# Mutating a minibinder against a Flavobacterium protein

The target is a carboxypeptidase regulatory-like domain-containing protein from an unclassified Flavobacterium.

Target sequence: MFRILLFFLISALSFSQTHTITGVISDAINKPLESANIIAKPLQEKANLKFAIEDNKGRYRLELDKGVKYEITVSYIRFVEEILFLEPNSTFATYDFKLKPTG

Starting binder sequence: GRVRLREVEIEVDGGEPPPRLRARVDAEELRRNPRAIAGAYRRNADNFEENAERLAERLGDDPERAREQIEQAARAFRRIAELILERARQ

Backbone model:
């Protein structure tokens, strides 16, 4: 009986609430940058990285856990990396990255 | 793959504590141009593999673990590309 109750509590606490961020990754003249590396690092211990993929039009979808602070890095060869810090209580659904070329 | 409304969902079962990867692909675009979509996944995988050490060192207080996760994500992206092409040949 006691172990069964503990399992229910653990299962209920393991319900993850997520929110999705979408957007476009482009250069300064709005040309899509296909296949950029998109990584979300949870700023907490023993974090598992989360990844997003871009389609052939520079659109991405990143699914993140609510209540977690993230450092989101967008990297593209020969472009300056862009970093977005996502606060735990953020609710925005879209974010467009504009990258600047290096040199 | 799972179909719903305008999207097809493809989930890669990693088995270990991998980055969990689900691909959501526009169903009409998948039917119309599957090679372009699979190509995007394959190019993303190539870029992750090529940059894995650099990205891991920037991202991780445990770079070895981060690199493993990046390489696992790259393999999952390649698997998704394969599944997209298999579905398109049906």
């Amino acid at each position: 009986m006691f172990r069964i109750l503990l399992f229910f509590l653990i299962s209920a606490l393991s319900f993850s609430q997520t929110h999705t961020i979408t957007g476009v990754i482009s250069d300064a003249i709005n040309k899509p940058l296909e296949s950029a590396n998109i990584i979300a690092k949870p700023l907490q211990e023993k974090a598992n990285l989360k990844f997003a993929i871009e389609d052939n039009k520079g659109r991405y979808r990143l699914e993140l856990d609510k209540g977690v602070k993230y450092e989101i890095t967008v990297s593209y060869i020969r472009f300056v990396e862009e970093i977005l810090f996502l606060e735990p209580n953020s609710t925005f659904a879209t974010y467009d990255f504009k990258l600047k070329p290096t040199g | 793959g799972r179909v719903r409304l305008r999207e097809v969902e493809i989930e890669v079962d990693g088995g270990e504590p991998p980055p969990r990867l689900r691909a959501r692909v526009d169903a009409e675009e998948l039917r119309r141009n599957p090679r372009a979509i699979a190509g995007a996944y394959r190019r993303n995988a190539d870029n992750f593999e090529e940059n894995a050490e650099r990205l891991a060192e920037r991202l991780g207080d445990d770079p070895e673990r981060a690199r493993e996760q990046i390489e696992q994500a790259a393999r999952a992206f390649r698997r998704i590309a394969e599944l997209i092409l298999e579905r398109a040949r049906q």

All structures and binding changes here are computed predictions, not measurements.

## 1. What do L55→V and A73→E do together?

Binder L55, in helix 2, rests against target N37 and I39, while A73, in helix 3, touches target F51. Predicted affinity falls. V55 scarcely reaches leucine's partners, and E73 puts a charge against an aromatic ring. Either could be responsible, and neither is kept.

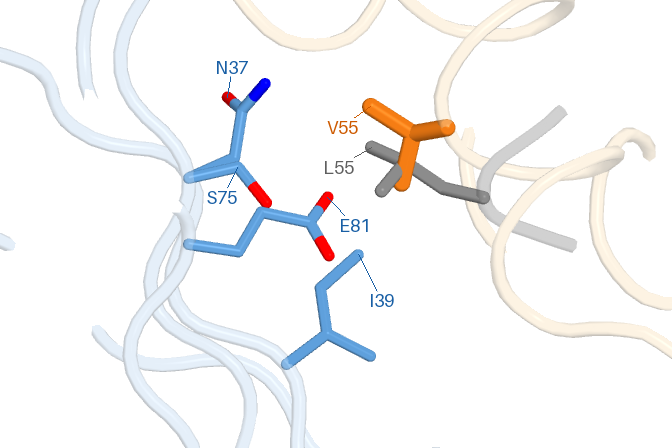
L55→V beside target N37, I39, S75 and E81, with the old side chain gray, the new one orange and target residues blue. Here and below, any dashes link polar atoms that lie close in one sampled model; the description keeps to bonds found in a majority of the models.

## 2. How does E29→W fare with F77→M?

Binder E29, in helix 1, forms a salt bridge with target R59 but lies near the like-charged D55. Binder F77, in helix 3, contacts target I53. The calculation disfavors the pair. W29 trades the salt bridge for contact with target N56 and K57, while M77 still meets I53. Their effects cannot be separated, and the starting design remains the current lead.

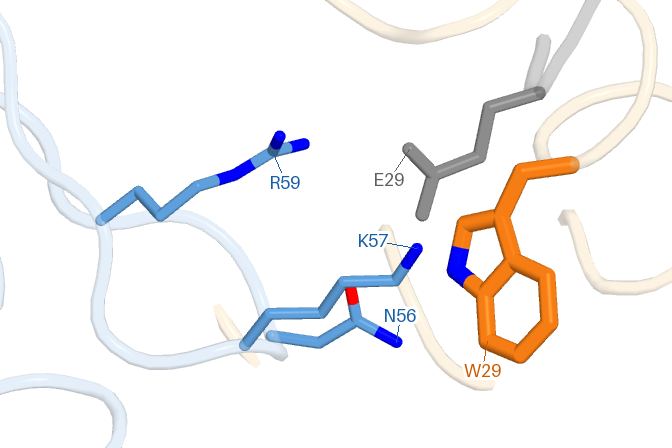
E29→W near target N56, K57 and R59.

## 3. Does P17→N change anything?

Binder P17 sits in a loop and only grazes target N48. Predicted affinity is about the same. Asparagine is just as peripheral, which probably explains the indifference, and proline stays.

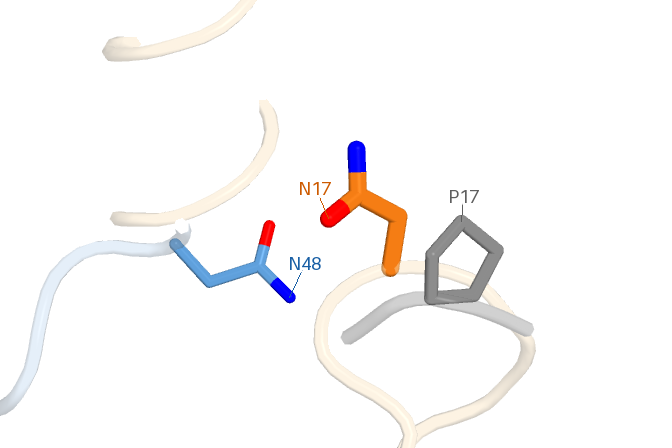
P17→N near target N48, with the old binder overlaid on the new pose.

## 4. What comes of E29→D with R42→L?

Binder E29 pairs with target R59, whereas R42, in helix 2, has no lasting target contact. The calculation shows no clear preference. Neither new residue holds on to the target, suggesting that the salt bridge is dispensable. The current lead stands.

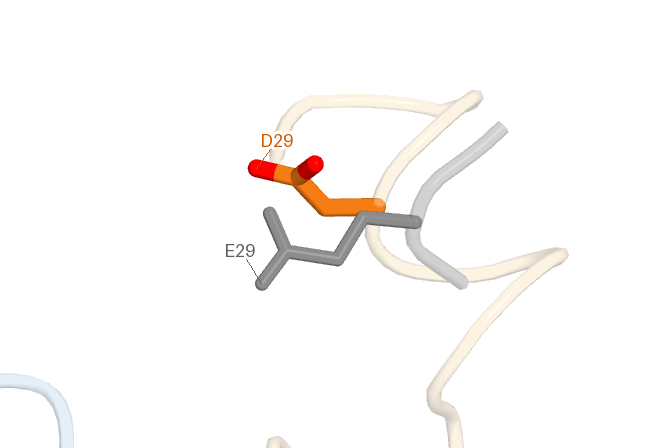
E29→D, with the old binder overlaid on the new pose and no target residue close enough to draw.

## 5. What about E29→D alone?

This design only shortens the binder's acid between target R59 and D55. Predicted binding is essentially unchanged, and the mutation is not kept. D29 again has no steady partner, so losing an attraction may be offset by escaping a repulsion.

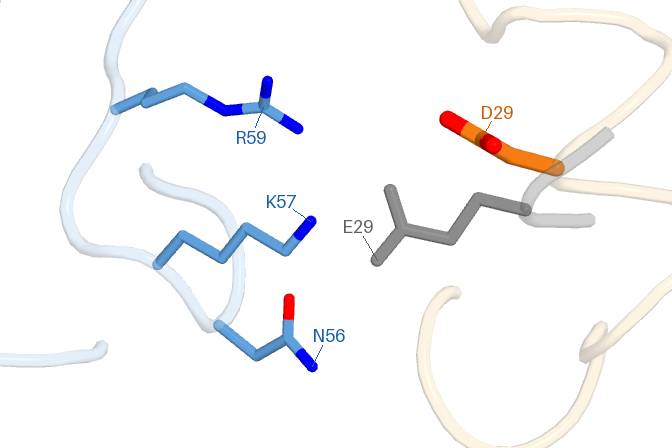
E29→D near target N56, K57 and R59.

## 6. What happens with N44→T?

Binder N44, in helix 2, touches target S35 and I53 and hydrogen-bonds to S35 and the E54 backbone. Predicted affinity rises, and this design becomes the current lead. T44 still lies against S35 and makes a backbone hydrogen bond to target N37, while binder A40 gains one to S35. The compact threonine may let the helix settle better against the target.

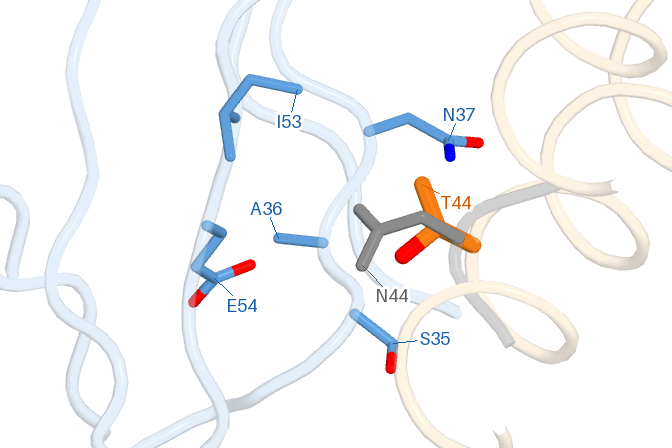
N44→T among target S35, A36, N37, I53 and E54.

## 7. How do R24→D and E50→Y affect the complex?

Binder R24, in strand 2, leans on target R61 despite their like charges. Binder E50, in helix 2, has no steady target contact. The mutations are predicted to destabilize the complex and are dropped. D24 gains a salt bridge to R61 and Y50 reaches target I77, but binder T44 loses its bond to N37 and binder I70 leaves target I39. Those losses may outweigh the gains, though neither mutation can be singled out.

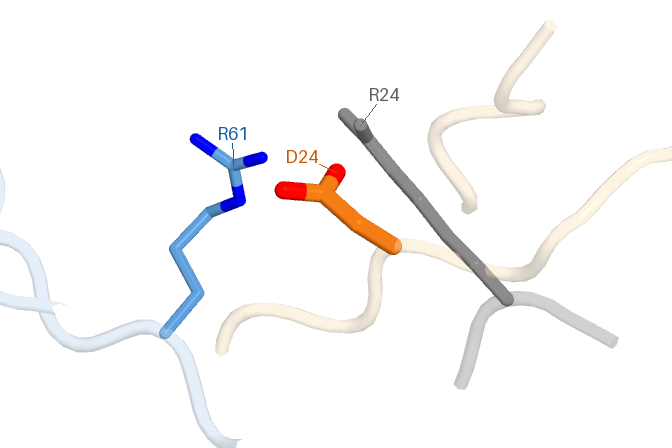
R24→D beside target R61.

## 8. What is the effect of F48→M?

Binder F48, in helix 2, spans target N37, I39 and F51, with a backbone hydrogen bond to N37. The mutation is expected to hurt binding. M48 retains only F51, so a slim, flexible chain apparently cannot cover this patch as the broad ring does. Phenylalanine stays.

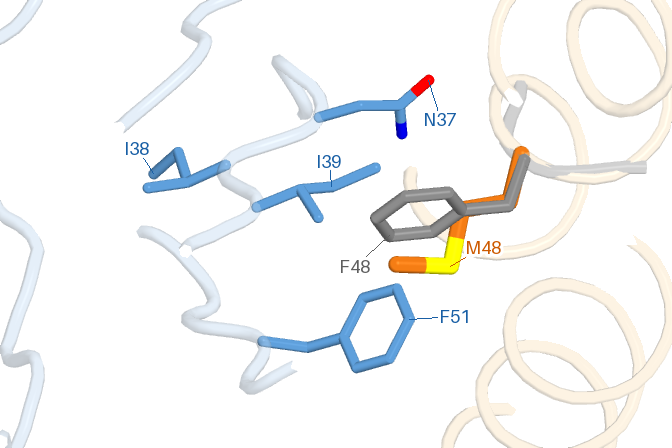
F48→M facing target N37, I38, I39 and F51.

## 9. How does the charge reversal R22→E fare?

Binder R22, in strand 2, forms a salt bridge with target E63. Predicted affinity falls, so arginine is retained. E22 merely brushes target I53. The likely cost is the lost bridge, since an acid cannot pair with another acid in that way.

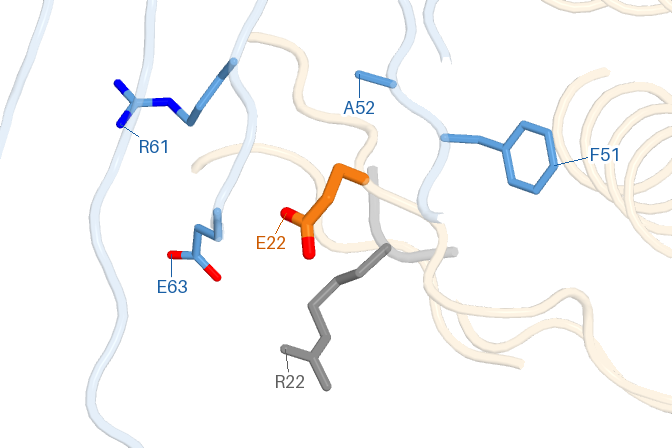
R22→E near target F51, A52, R61 and E63, with the old binder overlaid on the new pose.

## 10. What follows from Y41→A?

Binder Y41, in helix 2, lies against target I53. The mutation is predicted to impair binding severely and is discarded. Alanine hardly reaches I53, probably leaving a gap where the ring covered a hydrophobic side chain.

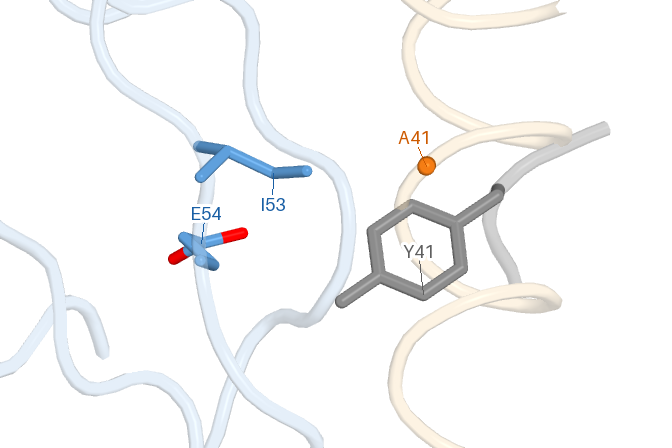
Y41→A beside target I53 and E54.

## 11. What does Q69→R do?

Binder Q69, in helix 3, nestles against target N48 and L49, hydrogen-bonding to N48 and the L49 backbone. The calculation strongly disfavors the mutation, and glutamine stays. R69 still bonds to N48 and touches L49, but the backbone bond is gone, as is binder R65's bond to the target K46 backbone. The longer, charged side chain seems to fit this target loop poorly.

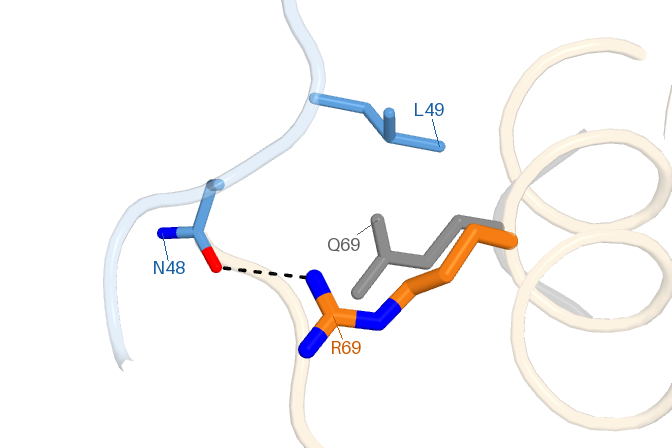
Q69→R beside target N48 and L49.

## 12. What difference does A66→Y make?

Binder A66, in helix 3, makes only glancing contact with target L49. The mutation is predicted to stabilize the complex and joins T44 in the current lead. Y66 reaches target K41, A47 and L49, and binder I70 now meets L49 too. The ring probably fills space that alanine leaves empty.

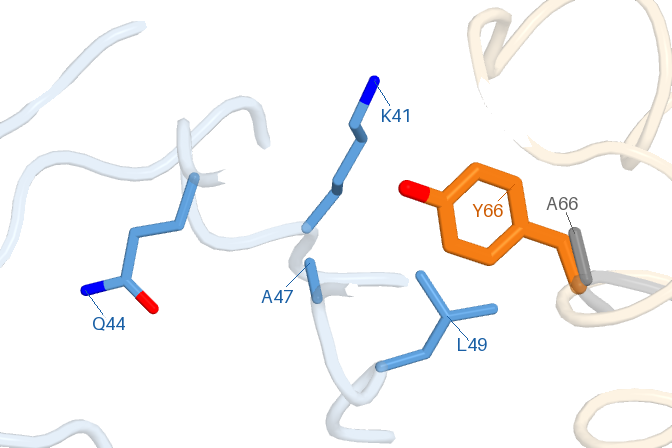
A66→Y among target K41, Q44, A47 and L49.

## 13. How do P19→M and L55→Q work out?

Binder P19, in strand 2, touches target F51, and binder L55 touches target I39. The pair is predicted to improve binding, and both enter the current lead. M19 and Q55 preserve those contacts, and Q55 adds a hydrogen bond to target N37. Binder R20, L21 and I80 also engage target E63, F51 and I53, respectively. Glutamine plausibly combines leucine's reach with a useful polar tip, but the credit cannot be divided.

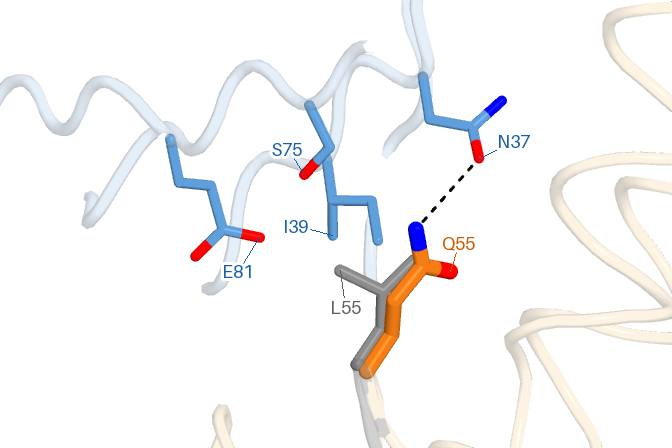
L55→Q near target N37, I39, S75 and E81.

## 14. What is the result of A73→I?

Binder A73 sets its methyl group against target F51. Predicted affinity falls steeply, so alanine stays. I73 still touches F51, but the binder loses its L21 contact with that ring, its R20 bridge to target E63 and its Y41 bond to the target E54 backbone. The branched side chain may crowd a close fit.

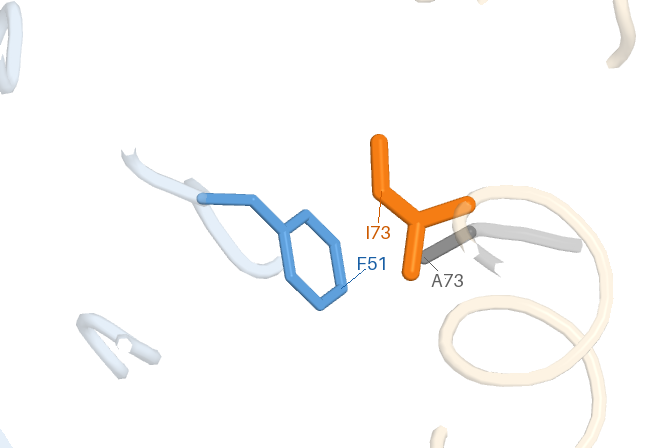
A73→I against target F51.

## 15. Does R58→Y matter?

Binder R58, in helix 2, forms a salt bridge with target E81. Predicted affinity holds about level. Y58 rests on target I83 instead, perhaps exchanging one interaction for another of similar worth. The current lead keeps arginine.

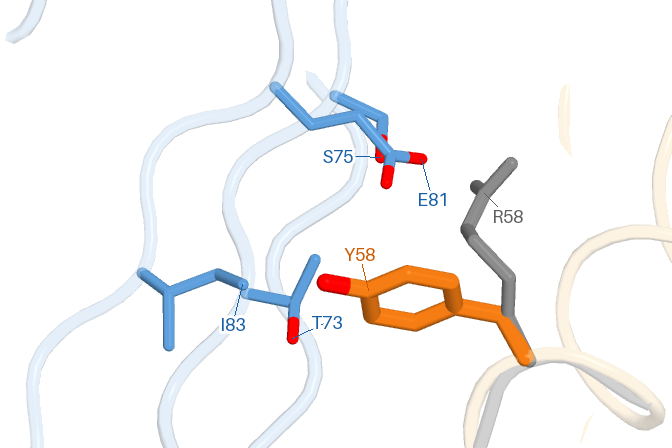
R58→Y near target T73, S75, E81 and I83.

## 16. How does A40→V compare?

Binder A40, in helix 2, touches target E34 and makes a backbone hydrogen bond to S35. The mutation is expected to make little difference and is not adopted. V40 keeps both interactions and reaches target N56, but extra nonpolar bulk probably gains little against these polar loops.

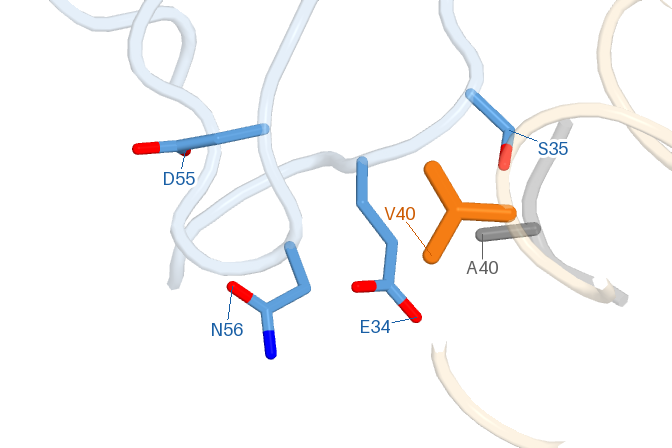
A40→V among target E34, S35, D55 and N56.

## 17. What happens with A73→Y?

This design puts an aromatic ring where binder A73 meets target F51. The mutation is predicted to impair binding and is dropped. Y73 contacts F51, but binder M19 and L21 no longer do, and binder R20 loses target E63. Crowding again seems likely, although size alone cannot explain why isoleucine costs more.

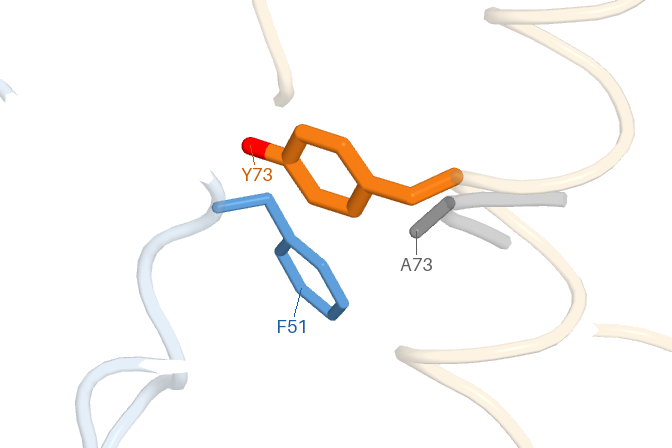
A73→Y against target F51.

## What does this target want from a binder?

The best design comes from step 13 and carries P19→M, N44→T, L55→Q and A66→Y. Its predicted binding is far better than that of the starting design, and its modelled interface is confident.

Final binder sequence: GRVRLREVEIEVDGGEPPMRLRARVDAEELRRNPRAIAGAYRRTADNFEENAERQAERLGDDPERYREQIEQAARAFRRIAELILERARQ

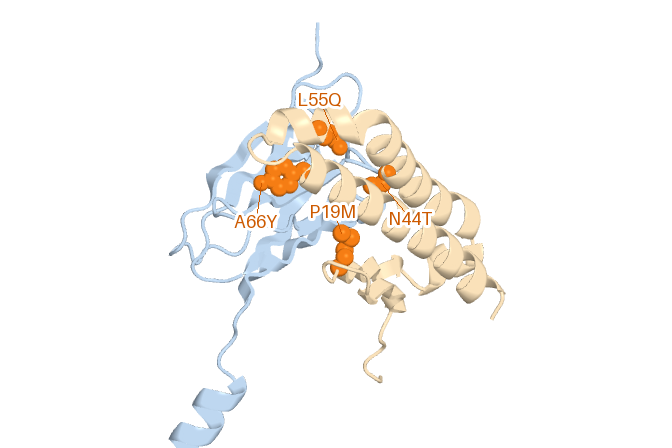
The final complex, with the target pale blue, the binder pale orange and side chains that differ from the start as orange spheres.

The predictions favor covering the target's hydrophobic I39, L49, F51 and I53. Aromatic rings suit binder position 41 against I53, position 48 across I39 and F51, and position 66 against L49 and K41. Binder position 73 does best as a small alanine, apparently leaving room for its neighbors to reach F51.

Among polar residues, the calculation favors binder T44 by target S35 and N37, Q69 at the target's N48–L49 loop, and a positive R22 opposite target E63. Binder M19 and Q55 are favored as a pair, while positions 17, 29, 40, 42 and 58 tolerate the neutral-scoring swaps described above.

The predictions argue against removing the rings at binder positions 41 and 48, enlarging position 73, putting arginine at 69 or reversing the charge at 22. They also caution against counting on a new salt bridge or contact when existing ones are lost along the way.